# Nanobody edits at a strand edge of ferrous iron transport protein A

The nanobody covered a surface of ferrous iron transport protein A (Bacteroidota/Chlorobiota group) made of an exposed strand edge, neighbouring loops and a largely hydrophobic helical patch. All structures and outcomes described here were computed rather than measured.

Target sequence: MITNPVALSKAAKGSRLVIVEVPEGRARAQLLRLGVTKGELIRCLERLPGGTVVILKHRQEIAIGVGLAAHILVVHAGAEQQGRRS

Starting nanobody: ELQLVESGGGLVQAGGSLTVSCAASGSDISRLNAGWSRQAPGKERELVAEILYDGTINYADTVKGRFTISRDNAKNTLYLQMNSLKPEDTAMYYCAAAKRLGDTSIAIIYWGQGTQVTVSG

Folding the sequences together gives this model.
């Protein structure tokens, strides 16, 4: 089941996430190039001090600053952690 | 494109010292946040040391006082001097650097292939 959307800046470490919304602006084009766009699956690898979020998309580790991450909306895919071990 | 190549790993006795190096090409490492992480078998990768573009240096508590991170801007190379080595320091050591995309807060994290450090005894 899809849960309520949350900001990427609040996503749980290790979680699998589906992108719901990406803010307008110059960062949108760079995110699109990286495949970080509505409907795409990402994994939250780490939240760093200061709020920077490290995500995994395809095979790239991407750091997203807290200000931008606060405006990217995601939902937890959830099922991988509930139904799978590893 | 930024490439990172580690070297200098090897077998060392407990209490010994070792320096690992990370040669960067394709970008000036002094303008990036860069650092060292390690991963032992069966464990999660952990940040060991980092040096930020503004010169700020941070260490993991487990290595403070024993490890020193530095960079040589002329050689575009990052170093980790490891002293008073313990068997629990045994791991694959990875160099990493974050390269920002344009005038945004998005950065791609580049990793080296790793260099093995094994501490016996």
């Amino acid at each position: 089941m899809i849960t309520n959307p949350v900001a990427l800046s609040k996503a749980a470490k290790g979680s699998r996430l589906v992108i719901v919304e990406v803010p307008e602006g110059r960062a949108r084009a760079q995110l699109l190039r990286l495949g970080v766009t509505k409907g795409e699956l990402i994994r939250c690898l780490e939240r760093l001090p200061g709020g920077t979020v490290v995500i995994l998309k395809h095979r790239q580790e991407i750091a997203i600053g807290v200000g931008l991450a606060a405006h990217i909306l995601v939902v937890h895919a959830g099922a991988e952690q509930q139904g799978r071990r590893s | 494109e930024l490439q990172l190549v580690e070297s200098g790993g090897g077998l060392v006795q407990a209490g010994g010292s070792l320096t690992v190096s990370c040669a960067a090409s394709g970008s000036d490492i002094s303008r990036l946040n860069a650092g060292w992480s390690r991963q032992a078998p069966g464990k999660e990768r952990e940040l060991v040391a980092e040096i930020l573009y503004d010169g700020t240096i941070n260490y993991a508590d487990t290595v403070k006082g024993r490890f020193t991170i530095s960079r040589d801007n002329a050689k575009n190379t990052l170093y980790l001097q490891m002293n008073s080595l313990k068997p629990e320091d045994t791991a694959m050591y990875y160099c990493a650097a974050a390269k920002r995309l344009g005038d945004t807060s998005i950065a791609i994290i580049y990793w080296g292939q790793g260099t093995q450090v094994t501490v016996s005894g």

Numbering is sequential along each chain, and residues belong to the binder unless marked as the target's. Initially, the CDR3 loop ran along the strand edge, with Ser105, Ala107 and Ile109 hydrogen-bonded backbone to backbone with target Gly65, Ala63 and Glu61. Each variant was compared with the working design, the best so far, and its edits were kept only if the prediction improved.

## 1. Positions 101, 107 and 109

Histidine in place of Leu101, methionine in place of Ala107 and tyrosine in place of Ile109 left the nanobody a far weaker predicted binder. Leu101 had rested against target Gln30 and Leu34, and Ile109 against target Val54, Glu61 and Ala63. The variant could not be placed reliably, so no single edit could be blamed.

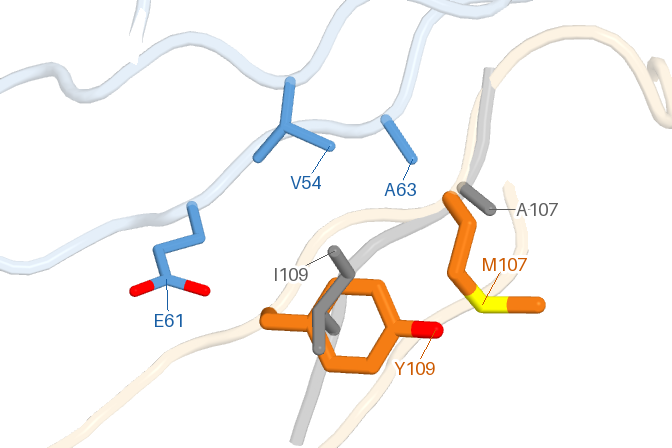
Tyrosine in place of Ile109 and methionine in place of Ala107 (old side chains gray, new orange) near target Val54, Glu61 and Ala63 (blue). Only one of the repeated predictions is pictured each time, with dashes for its possible hydrogen bonds; a bond that most other predictions lack is treated as absent in the text.

## 2. Positions 58, 103 and 107

With tyrosine in place of Asn58, asparagine in place of Asp103 and glycine in place of Ala107, the binder was predicted to grip the target better. Tyr58 in CDR2 gained contact with target Pro49, a favourable partner for an aromatic ring. Asn103 lost the salt bridge to target Arg26 but kept its backbone hydrogen bond, and Gly107 stayed paired with target Ala63. All three edits entered the working design.

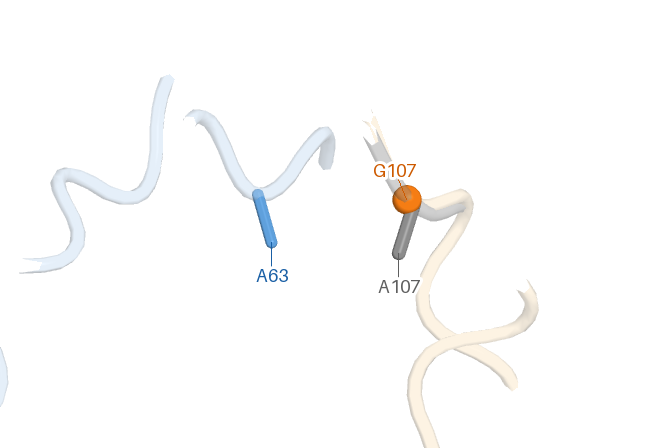
Glycine in place of Ala107, beside target Ala63.

## 3. Positions 101 and 103

Proline in place of Leu101 and glycine in place of Asn103 severely compromised predicted affinity. The old residues had met target Gln30, Leu34 and Arg26, and no dependable complex emerged without them. Proline restricts a backbone and glycine loosens it, so CDR3 may have changed shape.

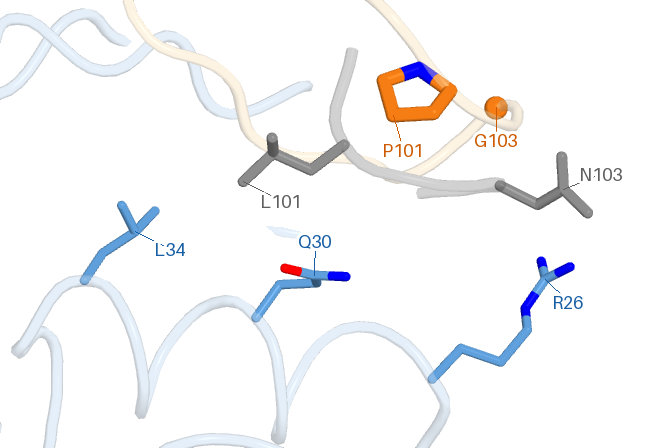
Proline in place of Leu101 and glycine in place of Asn103, overlaid on the earlier pose near target Arg26, Gln30 and Leu34.

## 4. Positions 50 and 109

Tryptophan in place of Glu50 and phenylalanine in place of Ile109 left a much weaker binder in the model. Trp50 in CDR2 lay against target Leu48 and Pro49, which glutamate had only grazed, while Phe109 lost contact with target Ala63. The two rings may have been too bulky for this face.

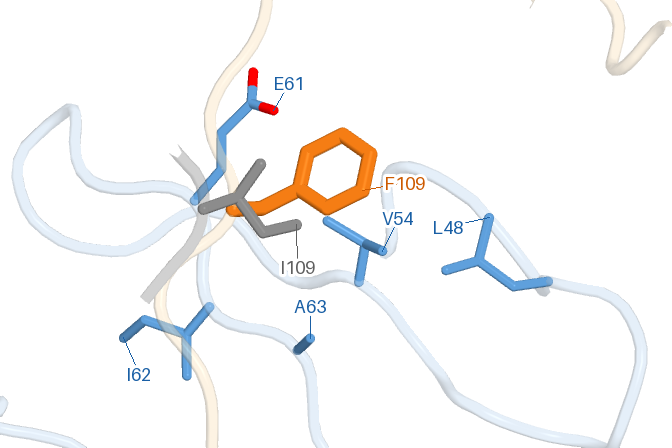
Phenylalanine in place of Ile109, near target Val54, Glu61 and Ala63.

## 5. Positions 28 and 58

With proline in place of Asp28 and asparagine in place of Tyr58, the predicted grip was worse. Position 28 in CDR1 made no lasting target contact either way, and Asn58 still touched target Pro49. The contacts did not explain the decline, although losing the ring or stiffening CDR1 could have contributed.

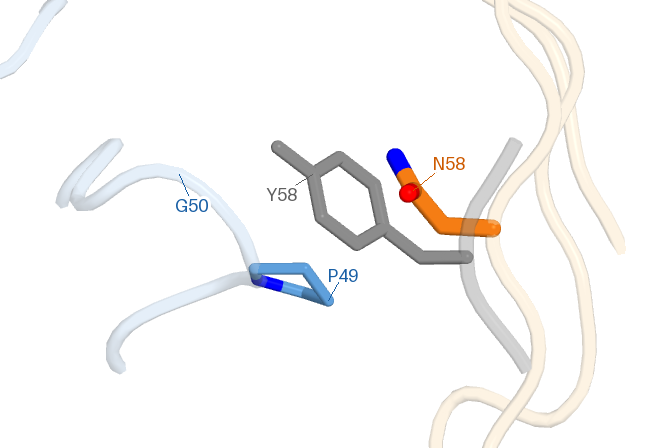
Asparagine in place of Tyr58, near target Pro49 and Gly50.

## 6. Positions 103, 104 and 108

Tyrosine in place of Asn103, arginine in place of Thr104 and methionine in place of Ile108 sharply reduced computed affinity. Thr104 had touched target Arg26 and Ala27, and Ile108 target Leu34 and Gln60. The new arrangement was uncertain, leaving repulsion between Arg104 and target Arg26 only a possibility.

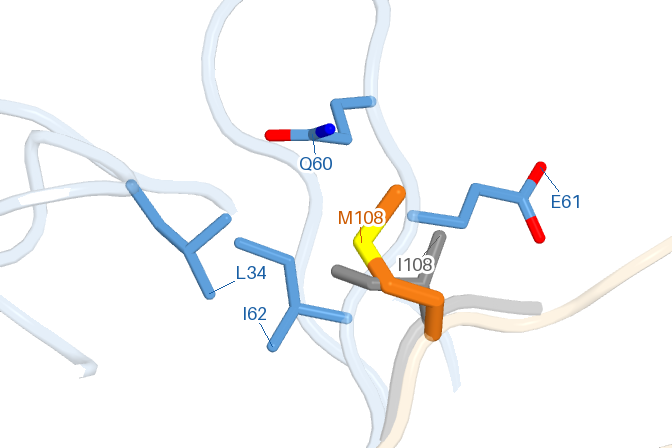
Methionine in place of Ile108, near target Leu34 and Gln60.

## 7. Positions 107 and 108

Methionine in place of Gly107 and phenylalanine in place of Ile108 left a far weaker predicted binder. No reliable binding geometry was found. Added bulk may have disturbed the backbone pairing with target Ala63 or the fit against target Leu34.

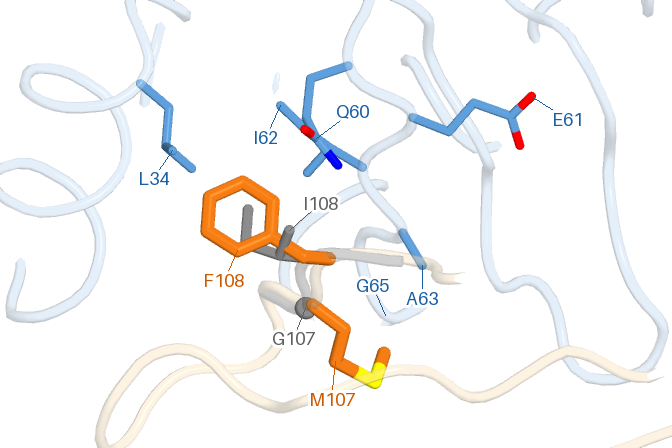
Methionine in place of Gly107 and phenylalanine in place of Ile108, near target Leu34 and Ala63.

## 8. Positions 103 and 108

With aspartate in place of Asn103 and serine in place of Ile108, the binder was expected to grip far worse. Its placement was unresolved. Aspartate had paired with target Arg26 in the starting design, so the likelier cause was a small polar serine facing hydrophobic target Leu34.

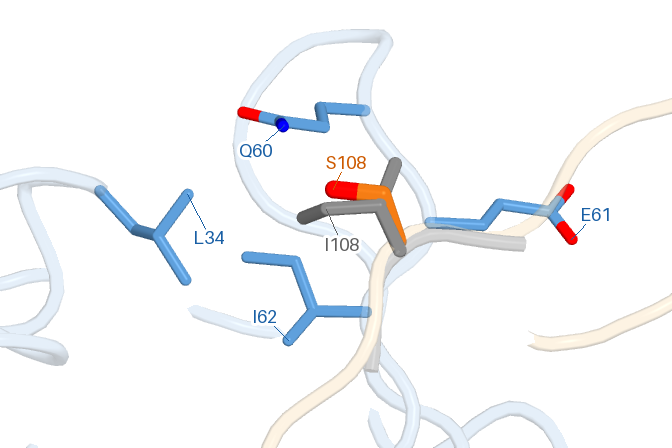
Serine in place of Ile108, near target Leu34 and Ile62.

## 9. Positions 101, 105 and 107

Isoleucine in place of Leu101, glutamine in place of Ser105 and valine in place of Gly107 greatly compromised modelled affinity. The backbone pairing survived, and Gln105 reached target Gly67 and Leu68. However, Ile101, Tyr58 and Ile109 lost contact with target Leu34, Pro49 and Ala63, respectively, suggesting that the binder sat differently.

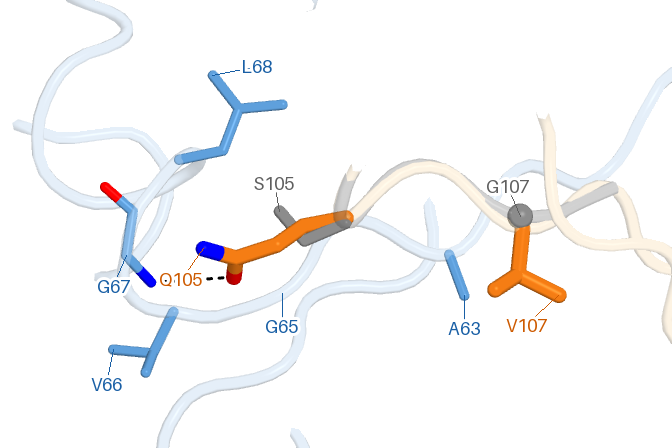
Glutamine in place of Ser105 and valine in place of Gly107, near target Ala63, Gly65 and Gly67.

## 10. Positions 58 and 106

Glycine in place of Tyr58 and phenylalanine in place of Ile106 left predicted binding much weaker. The edits removed the ring against target Pro49 and enlarged the side chain lodged among target Ala27, Leu31 and Leu68. Either could explain why no convincing complex was obtained.

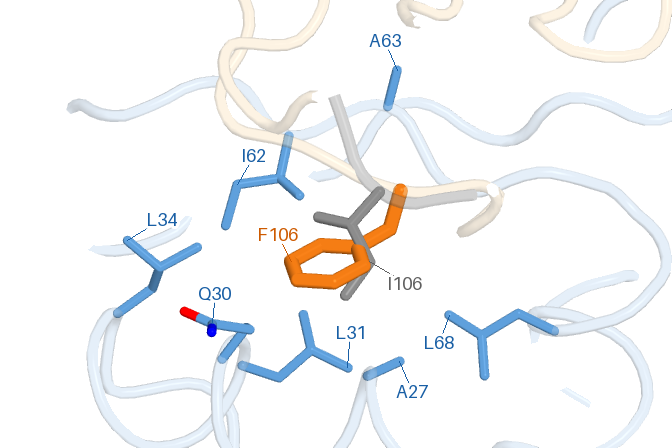
Phenylalanine in place of Ile106, near target Ala27, Leu31 and Leu68.

## 11. Positions 105 and 109

With glycine in place of Ser105 and arginine in place of Ile109, the modelled binder gripped the target better. Both positions kept their backbone bonds. Arg109 still lay against target Val54 and added salt bridges to target Glu46 and Glu61. This charge pairing plausibly outweighed the lost contacts with target Leu34 (from Leu101), Gln60 and Ala63. Both edits were carried forward.

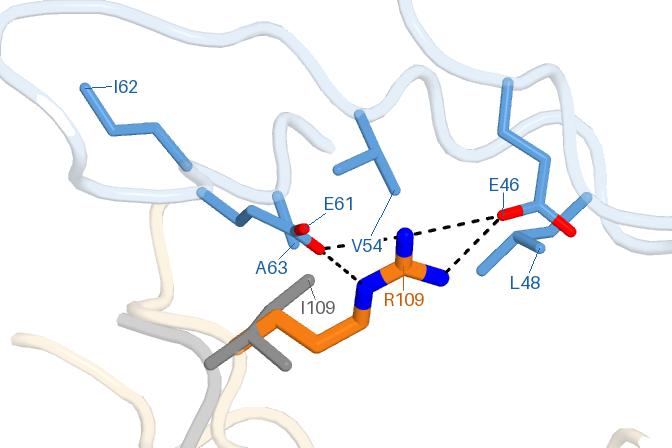
Arginine in place of Ile109, near target Glu46, Val54 and Glu61.

## 12. Positions 58, 101 and 106

Aspartate in place of Tyr58, serine in place of Leu101 and tryptophan in place of Ile106 cut predicted affinity steeply. The new contacts could not be established. Small polar groups replaced those resting on target Pro49 and Gln30, and tryptophan may have overfilled the site by target Leu31.

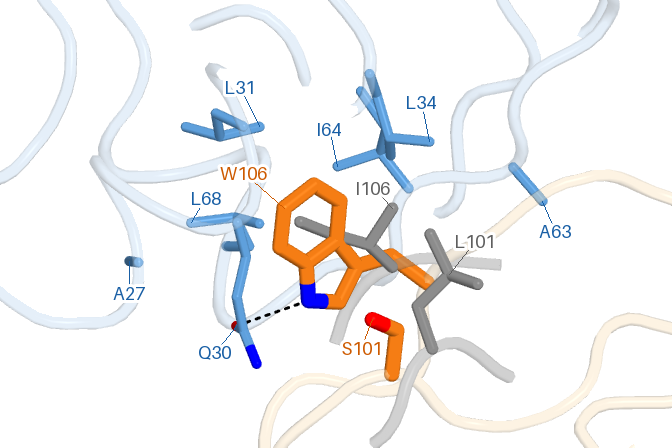
Tryptophan in place of Ile106 and serine in place of Leu101, near target Gln30 and Leu31.

## 13. Positions 105 and 109

Serine in place of Gly105 and valine in place of Arg109 left a weaker predicted binder. The backbone bonds persisted, but the salt bridges to target Glu46 and Glu61 disappeared, as did one between framework Glu44 and target Lys13. Lost charge pairing was the likely cause.

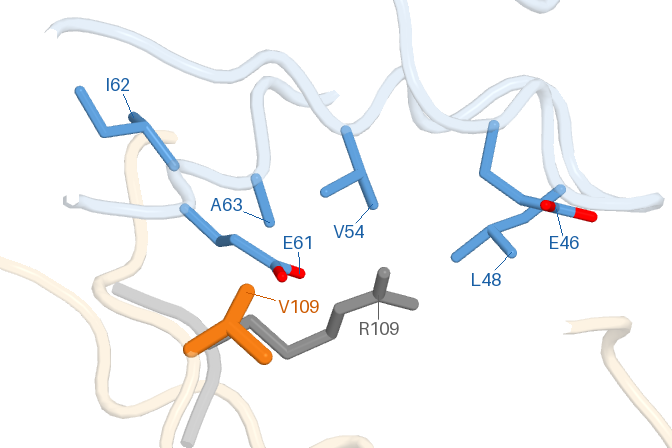
Valine in place of Arg109, near target Glu46, Glu61 and Ala63.

## 14. Positions 34 and 98

With threonine in place of Ala34 and isoleucine in place of Ala98, the computed grip improved. Ile98 in CDR3 settled against target Ala63, which alanine had scarcely reached, whereas position 34 in CDR1 had no stable target contact before or after. The added hydrophobic contact probably helped, though it was not tested alone. Both edits joined the working design.

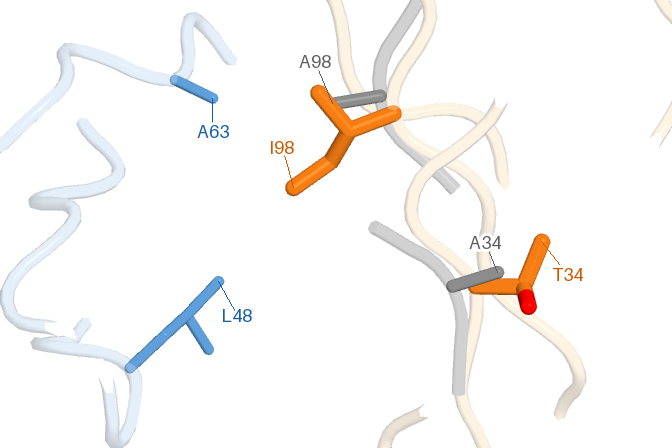
Isoleucine in place of Ala98 and threonine in place of Ala34, with target Leu48 and Ala63.

## 15. Positions 58 and 107

Asparagine in place of Tyr58 and alanine in place of Gly107 severely compromised expected affinity. Position 58 and framework Leu47 both lost target Pro49. Ala107 kept its backbone bond, but Ile98 lost target Ala63, suggesting that even a methyl group could crowd this spot.

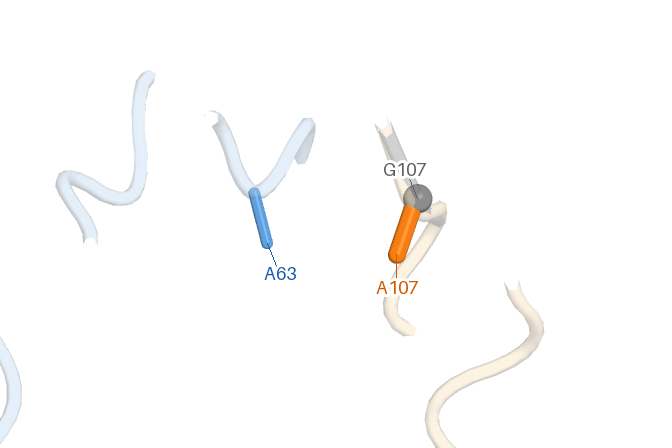
Alanine in place of Gly107, beside target Ala63.

## 16. Positions 58, 105 and 108

Valine in place of Tyr58, tryptophan in place of Gly105 and tyrosine in place of Ile108 left a far weaker modelled binder. Val58 still met target Pro49, Trp105 added target Gly67 and Leu68, and Tyr108 added target Gln60 and Ile62. Leu101 and Ile106 lost target Gln30 and Ala27, respectively, and met target Leu34, so the larger rings may have displaced CDR3.

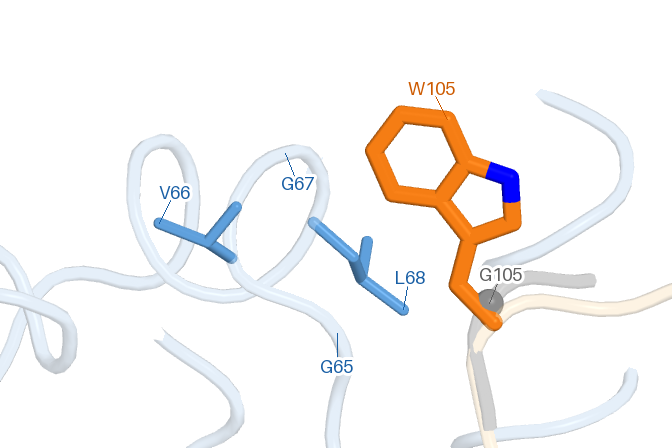
Tryptophan in place of Gly105, near target Gly65, Gly67 and Leu68.

## 17. Positions 58, 103 and 109

With asparagine in place of Tyr58, aspartate in place of Asn103 and isoleucine in place of Arg109, the binder was predicted to grip much worse. Asp103 regained its salt bridge to target Arg26. That apparently could not offset losing the tyrosine on target Pro49 and the arginine's bridges to target Glu46 and Glu61.

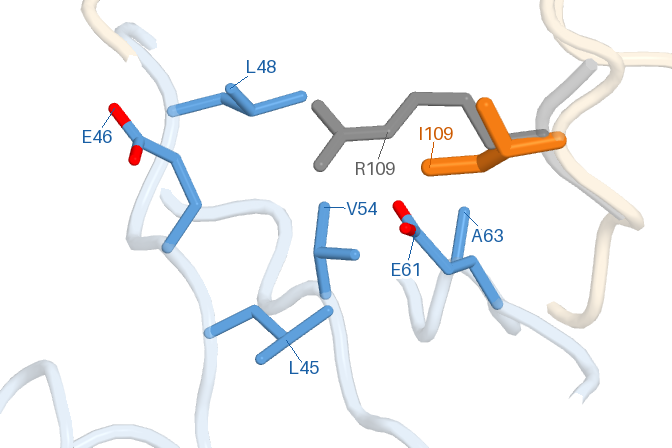
Isoleucine in place of Arg109, near target Glu46, Val54 and Glu61.

## 18. Positions 105 and 109

Leucine in place of Gly105 and asparagine in place of Arg109 greatly lowered predicted affinity. Leu105 reached target Gly67 and Leu68, while Ile108 traded target Leu34 for Gln60. Asn109 hydrogen-bonded to target Glu61 but, being short and neutral, made neither the salt bridges nor the contact with target Val54.

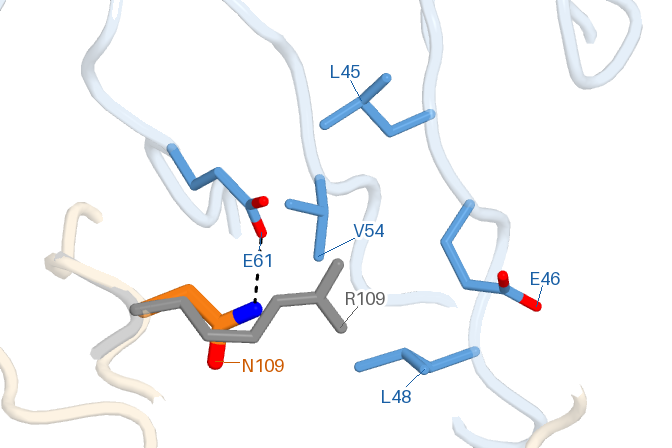
Asparagine in place of Arg109, near target Glu46, Val54 and Glu61.

## 19. Positions 106 and 109

Phenylalanine in place of Ile106 and histidine in place of Arg109 left a far weaker predicted binder. Phe106 additionally touched target Leu34, Ile62 and Ile64, but Leu101 and Ile108 lost their helical contacts, perhaps through crowding. His109 hydrogen-bonded to target Glu61, while the salt bridges to target Glu46, Glu61 and Lys13 were lost.

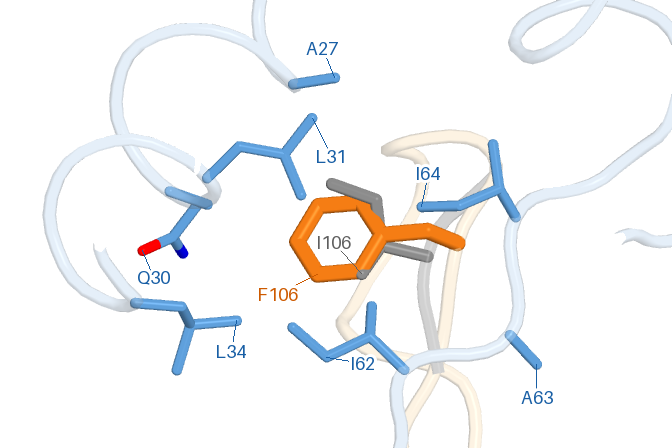
Phenylalanine in place of Ile106, near target Leu31, Leu34 and Ile64.

## The best design and what the predictions favored

Variant 14 was the best overall, with far stronger predicted binding than the start. It carried Thr34, Tyr58, Ile98, Asn103, Gly105, Gly107 and Arg109.

Final nanobody: ELQLVESGGGLVQAGGSLTVSCAASGSDISRLNTGWSRQAPGKERELVAEILYDGTIYYADTVKGRFTISRDNAKNTLYLQMNSLKPEDTAMYYCAAIKRLGNTGIGIRYWGQGTQVTVSG

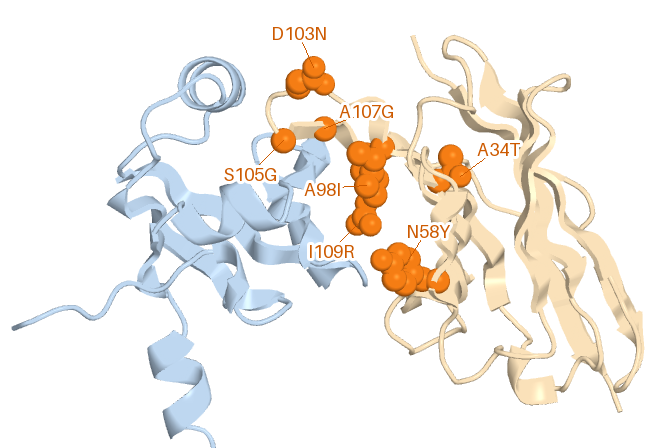
The final complex, with the target pale blue, the binder pale orange and side chains changed from the start as orange spheres.

The predictions favored a CDR3 paired through its backbone with target Gly65, Ala63 and Glu61, using glycine at 105 and 107 and a long, positively charged arginine at 109 to bridge target Glu46 and Glu61. Medium-sized aliphatic side chains suited the hydrophobic surfaces: Leu101, Ile106 and Ile108 on the helical patch, and Ile98 on target Ala63. Aromatic Tyr58 and framework Leu47 covered target Pro49, while framework Glu44 and Trp111 engaged target Lys13 and Glu61.

Because edits always came in groups, these preferences were inferences. The predictions disfavored variants with added bulk at positions 105 to 108, small polar residues facing the helical patch, or loss of the ring at 58 or the charge at 109, even when they gained contacts elsewhere.